Side-chain substitutions in a nanobody against a Weissella viridescens glutaredoxin family protein

Target sequence: MEVTVYSKNNCGKCSFVKNNLKQFGVDFKEINVDEDDKERAKLNAKGISSMPYVEYEGGSFTGVDIIGLKAIKELANDL

Starting nanobody (VHH) sequence: QVQLQESGGGLEQPGGSLRLSCATSGVPMEKTINGWYRQAPGKQRELVATFLAGQQTNYADFVEGRFTISRDNAKNTVYLQMNGLRPEDTAVYYCHAAEFRNGLFVLPVYWGQGTQVTVSS

Predicted complex (target, then binder):
């Protein structure tokens, strides 16, 4: 399962999400949008301006979304 | 046992205000992550706001500064102040709670029954 976390600098919410994914044993790719203007622009074009933004095979979410984090944990356990 | 009871929904005009309340019991508020989700007919349930430990808050982009989540630990109550209401805010609003330990939430996540917010067009 491929999980991508878009983050920014000095982001406590991003750290919270990443720490929970690590605790679930879920590998993820991180893209810091403060270091990648093209990726930030792509997200803004989708109407996404808040970090963290998380994509996975079952969907996506922004911020600290407990439903989304739970869904990732359940998919990882099924695989 | 954690229990959640929502109130404060209703009918409003565009530009109006509502304050939603979510009374909680069964867990200390300082050890809880709280939040509000909403679900409009035919749409997926979506995050509106989260109140994290340490008084950090998180809002969905569509809120655009109009809503404020807050918490009164003495009353074990979480609030959502909704200002500048729009017809697209019409939905059932659900509160939730999860225990928080060592920087991680703990399952299960608890939900209220939902309260209807209707904004006339």
């Amino acid at each position: 399962m491929e999980v991508t976390v878009y983050s920014k600098n000095n982001c406590g919410k991003c750290s919270f999400v990443k720490n929970n994914l690590k605790q679930f044993g879920v590998d993820f790719k991180e893209i810091n949008v403060d270091e990648d203007d093209k990726e930030r622009a792509k997200l803004n074009a989708k109407g996404i301006s808040s970090m963290p933004y998380v994509e996975y095979e079952g969907g996506s979410f922004t911020g600290v979304d407990i439903i989304g984090l739970k869904a990732i944990k359940e998919l990882a356990n099924d695989l | 046992q954690v229990q959640l009871q929502e109130s404060g929904g209703g009918l409003e005009q565009p530009g109006g205000s509502l304050r939603l309340s979510c009374a909680t019991s069964g867990v200390p508020m300082e050890k809880t992550i709280n939040g509000w989700y909403r679900q409009a007919p035919g749409k997926q349930r979506e995050l509106v706001a989260t109140f994290l430990a340490g008084q950090q808050t998180n809002y969905a982009d569509f809120v655009e500064g109009r809503f404020t989540i807050s918490r009164d630990n003495a009353k074990n109550t979480v609030y959502l102040q909704m200002n500048g209401l729009r017809p697209e805010d019409t939905a059932v609003y659900y509160c939730h709670a999860a225990e928080f330990r060592n920087g991680l939430f703990v399952l299960p996540v608890y939900w209220g029954q939902g309260t209807q917010v209707t904004v006339s067009s």

Residues are numbered sequentially along each chain, without an antibody numbering scheme. On the target, the site spans helical residues from G12 to F24, a strand and loop from T62 to D65, helical residues from I66 to K73, and loop residue S50. The nanobody meets it with all three CDR loops and part of its framework.

All structures and binding outcomes here are computational estimates, and none has been measured. Each variant is made from and compared with the reference, the best design so far, which is initially the starting nanobody. Substitutions are always in the nanobody.

Q: N102, in CDR3, has no steady contact with the target. Is the N102G variant predicted to bind better than the reference, worse, or the same?

A: About the same, so the reference stays. G102 makes no steady contact either, which suggests that this side chain contributes little to the interface.

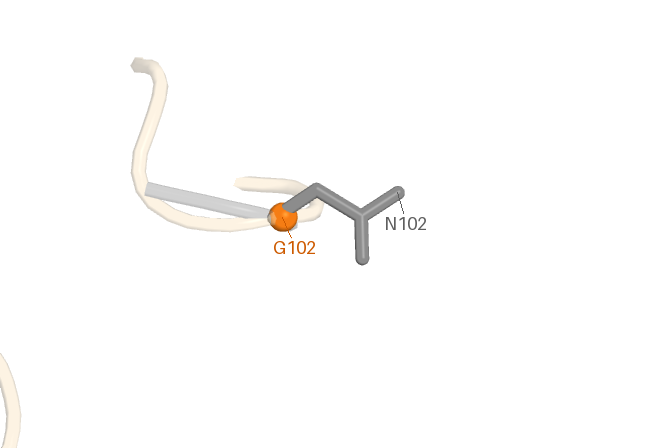
N102G, with no target residue near enough to draw; close-ups show the old side chain in gray, the new one in orange and target residues in blue. In every panel, a dashed line is a polar contact in that particular model; the text goes by what most predictions agree on, which may be fewer bonds.

Q: F105, in CDR3, rests against target N20, F24, I66 and L69, and its backbone hydrogen-bonds to N20. How does F105V rate for predicted binding?

A: Neutral, most likely, and it is not kept. Valine retains the backbone bond and touches target F16 and I66, but misses F24 and L69, while nanobody V109 loses I66. A smaller hydrophobic residue apparently serves on this largely nonpolar patch.

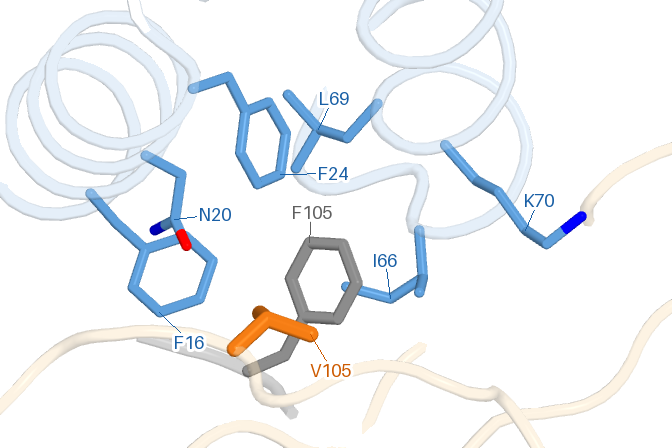
F105V among target F16, N20, F24, I66, L69 and K70.

Q: G103, in CDR3, only grazes target F16 and N20. Does G103D make the nanobody a weaker binder in the model?

A: Not weaker, just about equivalent, so G103 stays. D103 hydrogen-bonds to target N20 through its backbone. Elsewhere, the backbone of nanobody T57 replaces N58 in bonding to target K13. The added carboxylate finds no partner, which may explain the lack of gain.

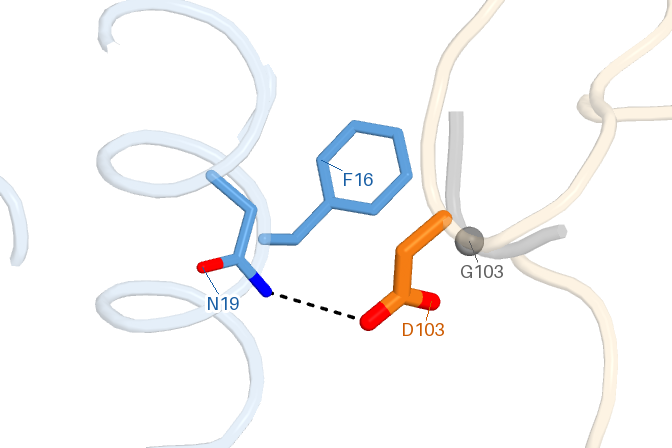
G103D beside target F16 and N19.

Q: T50, in CDR2, hydrogen-bonds to the backbone of target V64. Is the T50R variant expected to bind more tightly or more loosely than the reference?

A: More loosely, and it is discarded. The model cannot place this variant reliably, so its contacts are unknown. A long, charged arginine probably fits poorly where a short side chain lies close to the target's backbone.

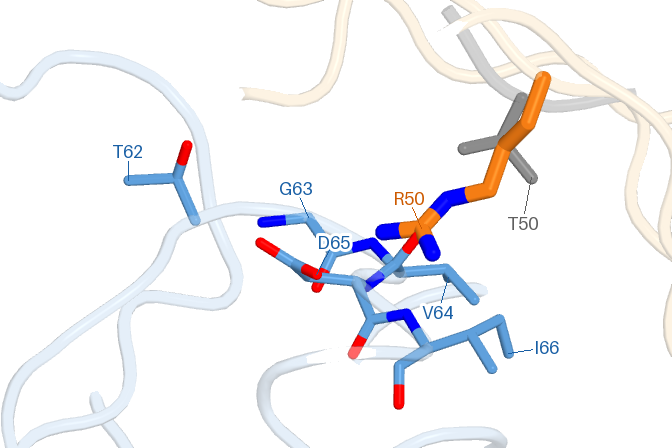
T50R, with the variant laid onto the reference pose, near target T62 through I66.

Q: N58, in CDR2, touches and hydrogen-bonds to target K13, while F105 sits on target N20, F24, I66 and L69. Is there any predicted binding penalty from N58G with F105Y?

A: None to speak of, and no bonus either, so neither is kept. G58 scarcely reaches K13. Y105 preserves the phenylalanine's contacts and adds target F16, while nanobody L107 loses target K70. The bond from N58 to K13 looks dispensable, though the two substitutions could be offsetting each other.

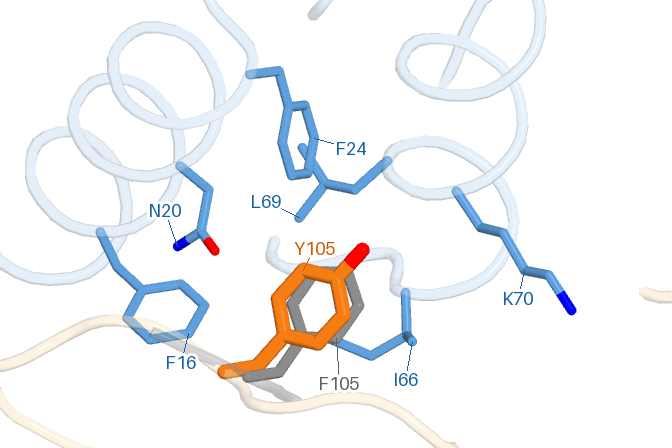
F105Y among target F16, N20, F24, I66, L69 and K70.

Q: N58Y, made alone, replaces that same partner of target K13 with an aromatic residue. Is predicted binding better, worse, or the same?

A: Worse, so N58 remains. No dependable pose emerges. Tyrosine may be hard to accommodate between target K13 and the stretch around G63, but there are no contacts to confirm this.

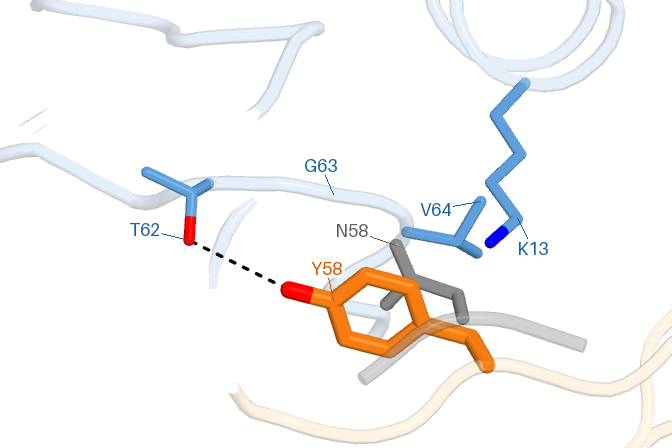
N58Y near target K13, T62, G63 and V64.

Q: I33, in CDR1, lies against target F16. How should I33K be rated for modelled binding?

A: Harmful, most likely, and it is dropped. The variant has no trustworthy pose. A plausible reason is that lysine puts a charge, which is costly to shield from water, where isoleucine gives the aromatic ring a nonpolar partner.

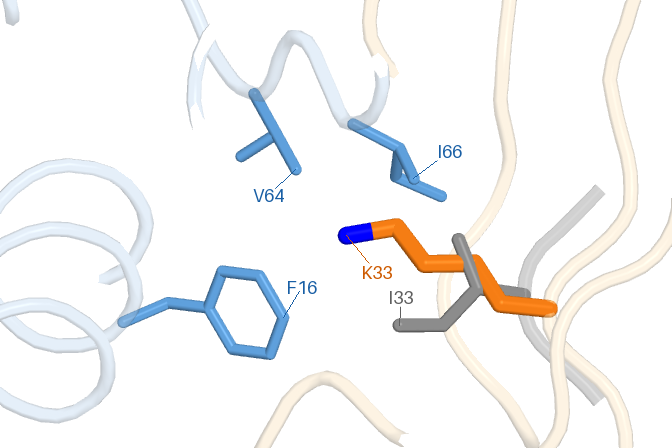
I33K near target F16, V64 and I66.

Q: T50 bonds to the backbone of target V64, and N58 to target K13. Does T50S together with N58F weaken predicted binding?

A: No, it is roughly equivalent, and the reference is unchanged. S50 in the nanobody hardly meets V64, but F58 spreads over target K13, S50, T62 and G63. Nanobody L52 and the T57 backbone also pick up K13. A ring can therefore fit at 58, at least beside serine. Whether the smaller neighbor or the absence of tyrosine's hydroxyl allows this is unresolved.

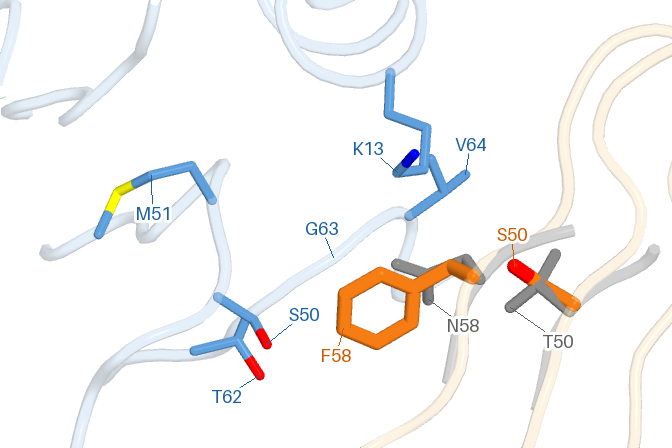
T50S and N58F with target K13, S50, M51 and T62 through V64.

Q: L104, in CDR3, leans on target N19, N20 and Q23. Should the L104H variant bind more tightly or more loosely, according to the model?

A: More tightly, and it becomes the reference. H104 touches N20 and Q23 but no longer N19, which now hydrogen-bonds to the backbone of nanobody N102. These target side chains are all polar amides, so removing a greasy leucine may suit the surface or let the loop settle differently.

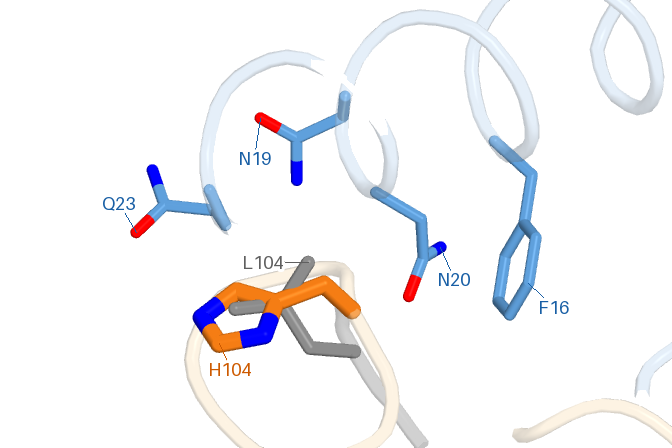
L104H beside target F16, N19, N20 and Q23.

Q: In this reference, L52 of CDR2 contacts target F16 and V64. Does L52N carry a predicted penalty?

A: Yes, a large one, and it is rejected. The model finds no convincing pose. Asparagine is close to leucine in size, so the likely problem is a polar amide facing hydrophobic target side chains.

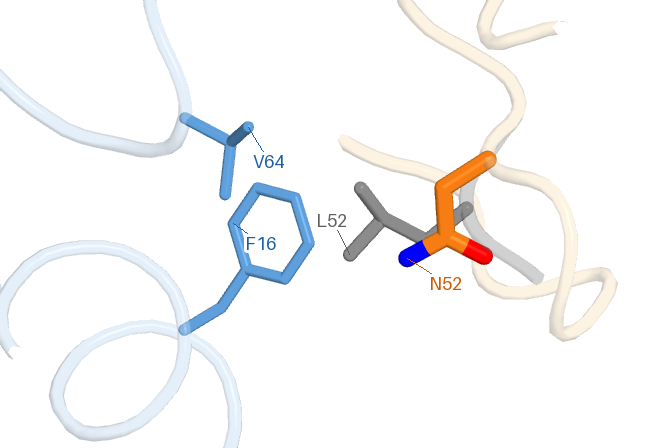
L52N next to target F16 and V64.

Q: I33 touches target F16, and the N102 backbone bonds to target N19. Is the variant with I33P and N102I predicted to be better, worse, or the same?

A: Much worse, with no reliable pose, and both are discarded. Proline could distort the backbone that presents position 33 to F16, and isoleucine could hinder the CDR3 turn. The pair does not show which is responsible.

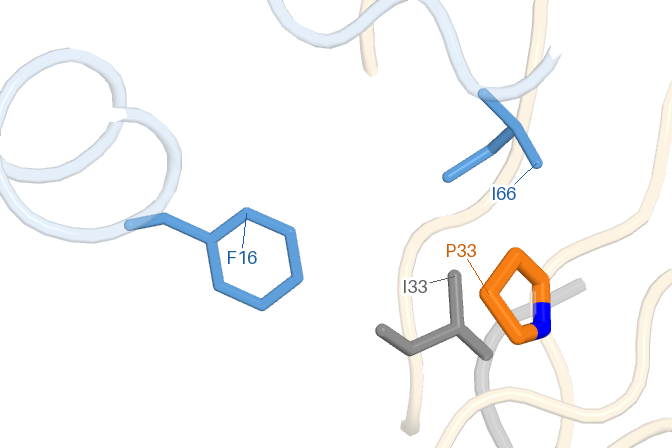
I33P near target F16 and I66.

Q: With H104 present and the N102 backbone bonded to target N19, how does N102G rate for expected binding?

A: Neutral, most likely, and N102 stays. G102 has no lasting target contact, so the bond to N19 seems to matter little and is unlikely to be the whole explanation for the gain from L104H.

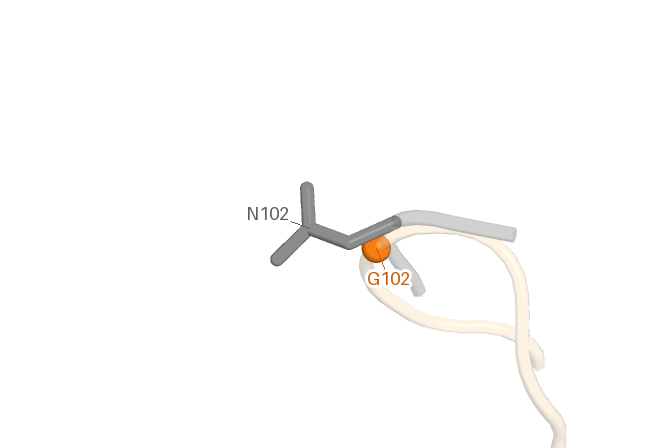
N102G, with no target residue within drawing range.

Q: In CDR3, L107 lies on target K70 and K73, and V109 on target I66. Does L107Q with V109Y make for a weaker binder in the model?

A: Yes, a far weaker one, and neither is carried forward. No pose is credible enough to give contacts. Glutamine may cover the lysines' hydrocarbon stems less well, or tyrosine may crowd I66, but neither substitution is tested alone.

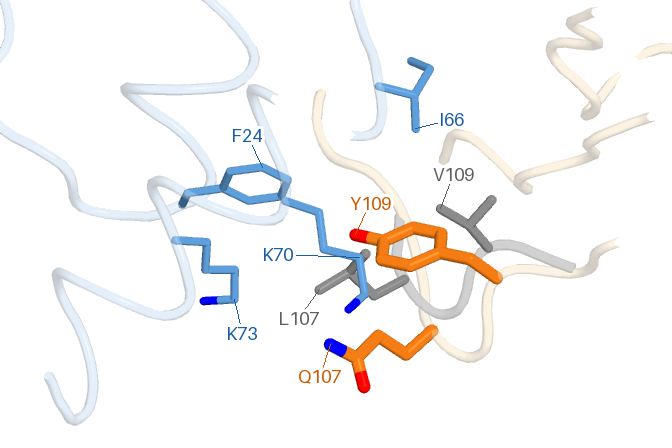
L107Q and V109Y, with the variant laid onto the reference pose, near target F24, I66, K70 and K73.

Q: L52F puts an aromatic ring where leucine meets target F16 and V64. Is this variant computed to bind more tightly or more loosely?

A: More tightly, so F52 joins H104 in the reference. F52 keeps both partners and reaches target K13. Nanobody T50 now nestles against V64 and A53 against F16, though framework R45 loses target I67. Together with L52N, this suggests a hydrophobic spot that a larger ring fills more fully.

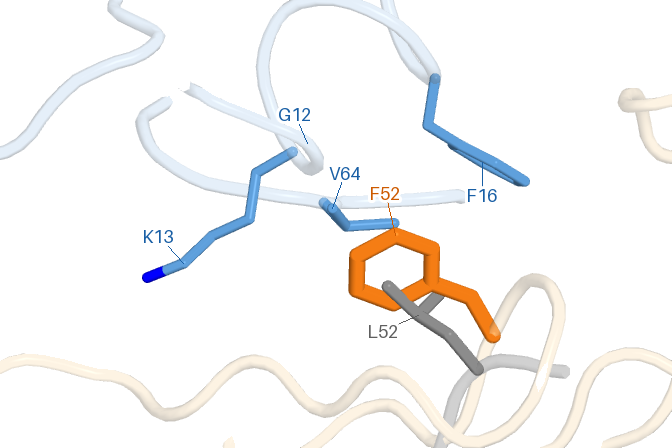
L52F among target G12, K13, F16 and V64.

Q: T50 and N58 now both touch target V64 and hydrogen-bond to its backbone, and N58 also meets target K13 and G63. Is any penalty expected from T50I with N58Y?

A: Yes, a heavy one, so the reference stands. The variant cannot be placed with confidence. Isoleucine cannot form threonine's side-chain hydrogen bond, and both replacements add bulk, so crowding is plausible. N58Y was already unfavorable alone, which leaves the share due to T50I uncertain.

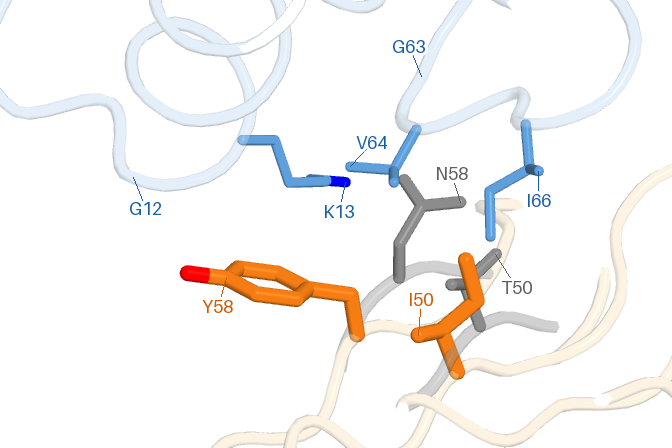
T50I and N58Y near target G12, K13, G63, V64 and I66.

Q: A53, in CDR2, touches target F16, while F105 contacts target F16, N20, F24, I66 and L69. Is predicted binding better, worse, or the same with A53V and F105D?

A: Much worse, and both are dropped. V53 has no steady contact. D105 forms a salt bridge with target K73 but gives up the hydrophobic patch and the backbone bond to N20, and nanobody H104 loses N20 too. The ion pair probably cannot repay the lost packing, although A53V may contribute to the decline.

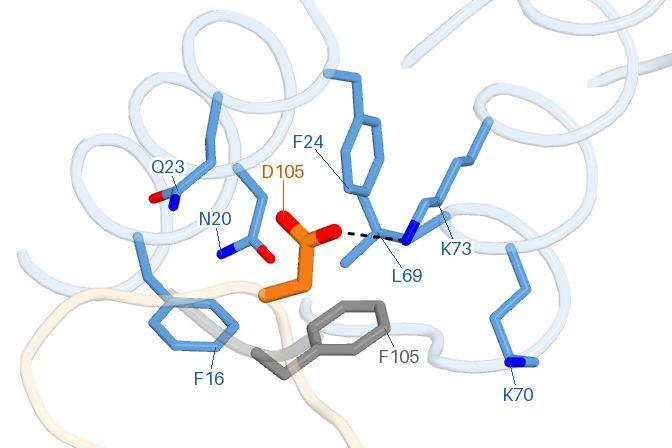
F105D with target F16, N20, Q23, F24, L69, K70 and K73.

Q: H104 rests on target N20 and Q23, and V109 on target I66. How do H104G and V109I together rate for predicted binding?

A: Beneficial, most likely, and both enter the reference. G104 only brushes target F16, N20 and Q23, while I109 keeps I66 and extends to K70. Nanobody A53 eases off F16, and the G103 backbone loses a bond to target N19. The longer isoleucine may pack better, or glycine may relax the loop; the credit cannot be divided. Histidine itself is evidently not required at 104.

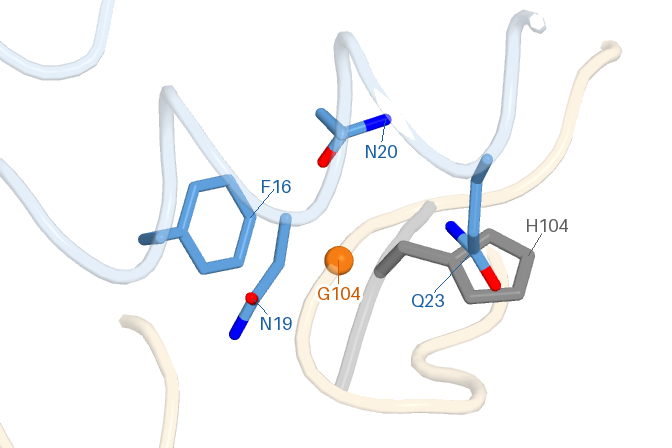
H104G beside target F16, N19, N20 and Q23.

Q: A53 now makes only glancing contact with target F16. Does A53P weaken the modelled binding?

A: Yes, greatly, and A53 stays. P53 holds no steady contact. Nanobody T50 loses both its packing and its hydrogen bond with target V64, and F52 loses target G12. New contacts with target K13, Q23 and K73 do not compensate. Proline's rigid backbone probably shifts CDR2 and unseats the neighboring residues.

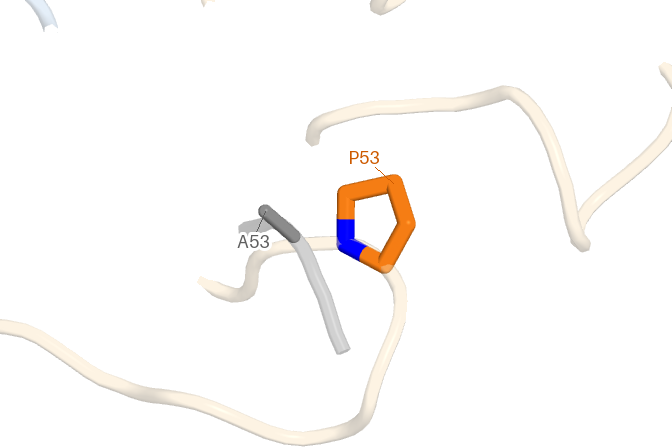
A53P, with the reference laid onto the variant's pose and no target residue close enough to draw.

The best design overall carries L52F, L104G (by way of histidine) and V109I. It has a confidently modelled interface and is predicted to bind far better than the starting nanobody.

Final sequence: QVQLQESGGGLEQPGGSLRLSCATSGVPMEKTINGWYRQAPGKQRELVATFFAGQQTNYADFVEGRFTISRDNAKNTVYLQMNGLRPEDTAVYYCHAAEFRNGGFVLPIYWGQGTQVTVSS

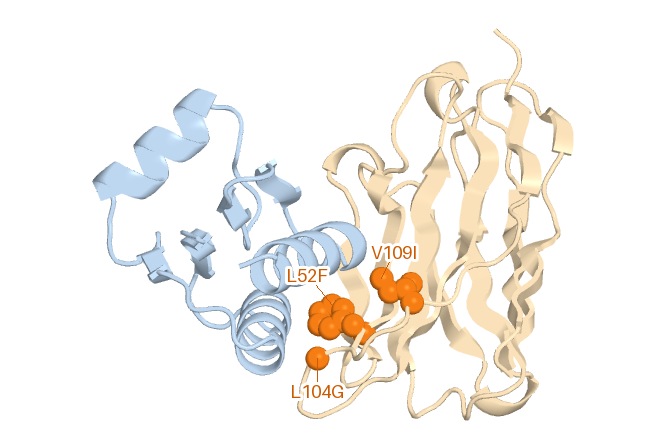
The whole final complex, with the target in pale blue, the nanobody in pale orange and side chains that differ from the start as orange spheres.

For this target, the predictions favor nonpolar cover over its F16, V64, I66 and the patch around F24 and L69. In the nanobody, that means isoleucine at 33, phenylalanine over leucine at 52, and a hydrophobic residue at 105, where phenylalanine, valine and tyrosine all appear workable. L107 and I109 extend the cover to target K70. Framework Y37, R45, L47 and W111 meet the target's D65 to I67 stretch, D61 bonds to target S50, and CDR3 H96 and F100 touch target I66 and F16, but none of these is varied, so their importance is untested.

Compact polar residues suit nanobody positions 50 and 58, where threonine and asparagine bond to the target's V64 backbone, although serine with phenylalanine is tolerated. Position 104 faces target amides, and designs with histidine or glycine there fare better than those with leucine. Position 102 accepts glycine and 103 accepts aspartate, without gain.

The predictions disfavor lysine at 33, arginine at 50, asparagine at 52, proline at 53 and tyrosine at 58. With less certainty, because they appear only in pairs, they also warn against proline at 33, isoleucine at 50, the combination of Q107 with Y109, and trading hydrophobic packing at 105 for a salt bridge.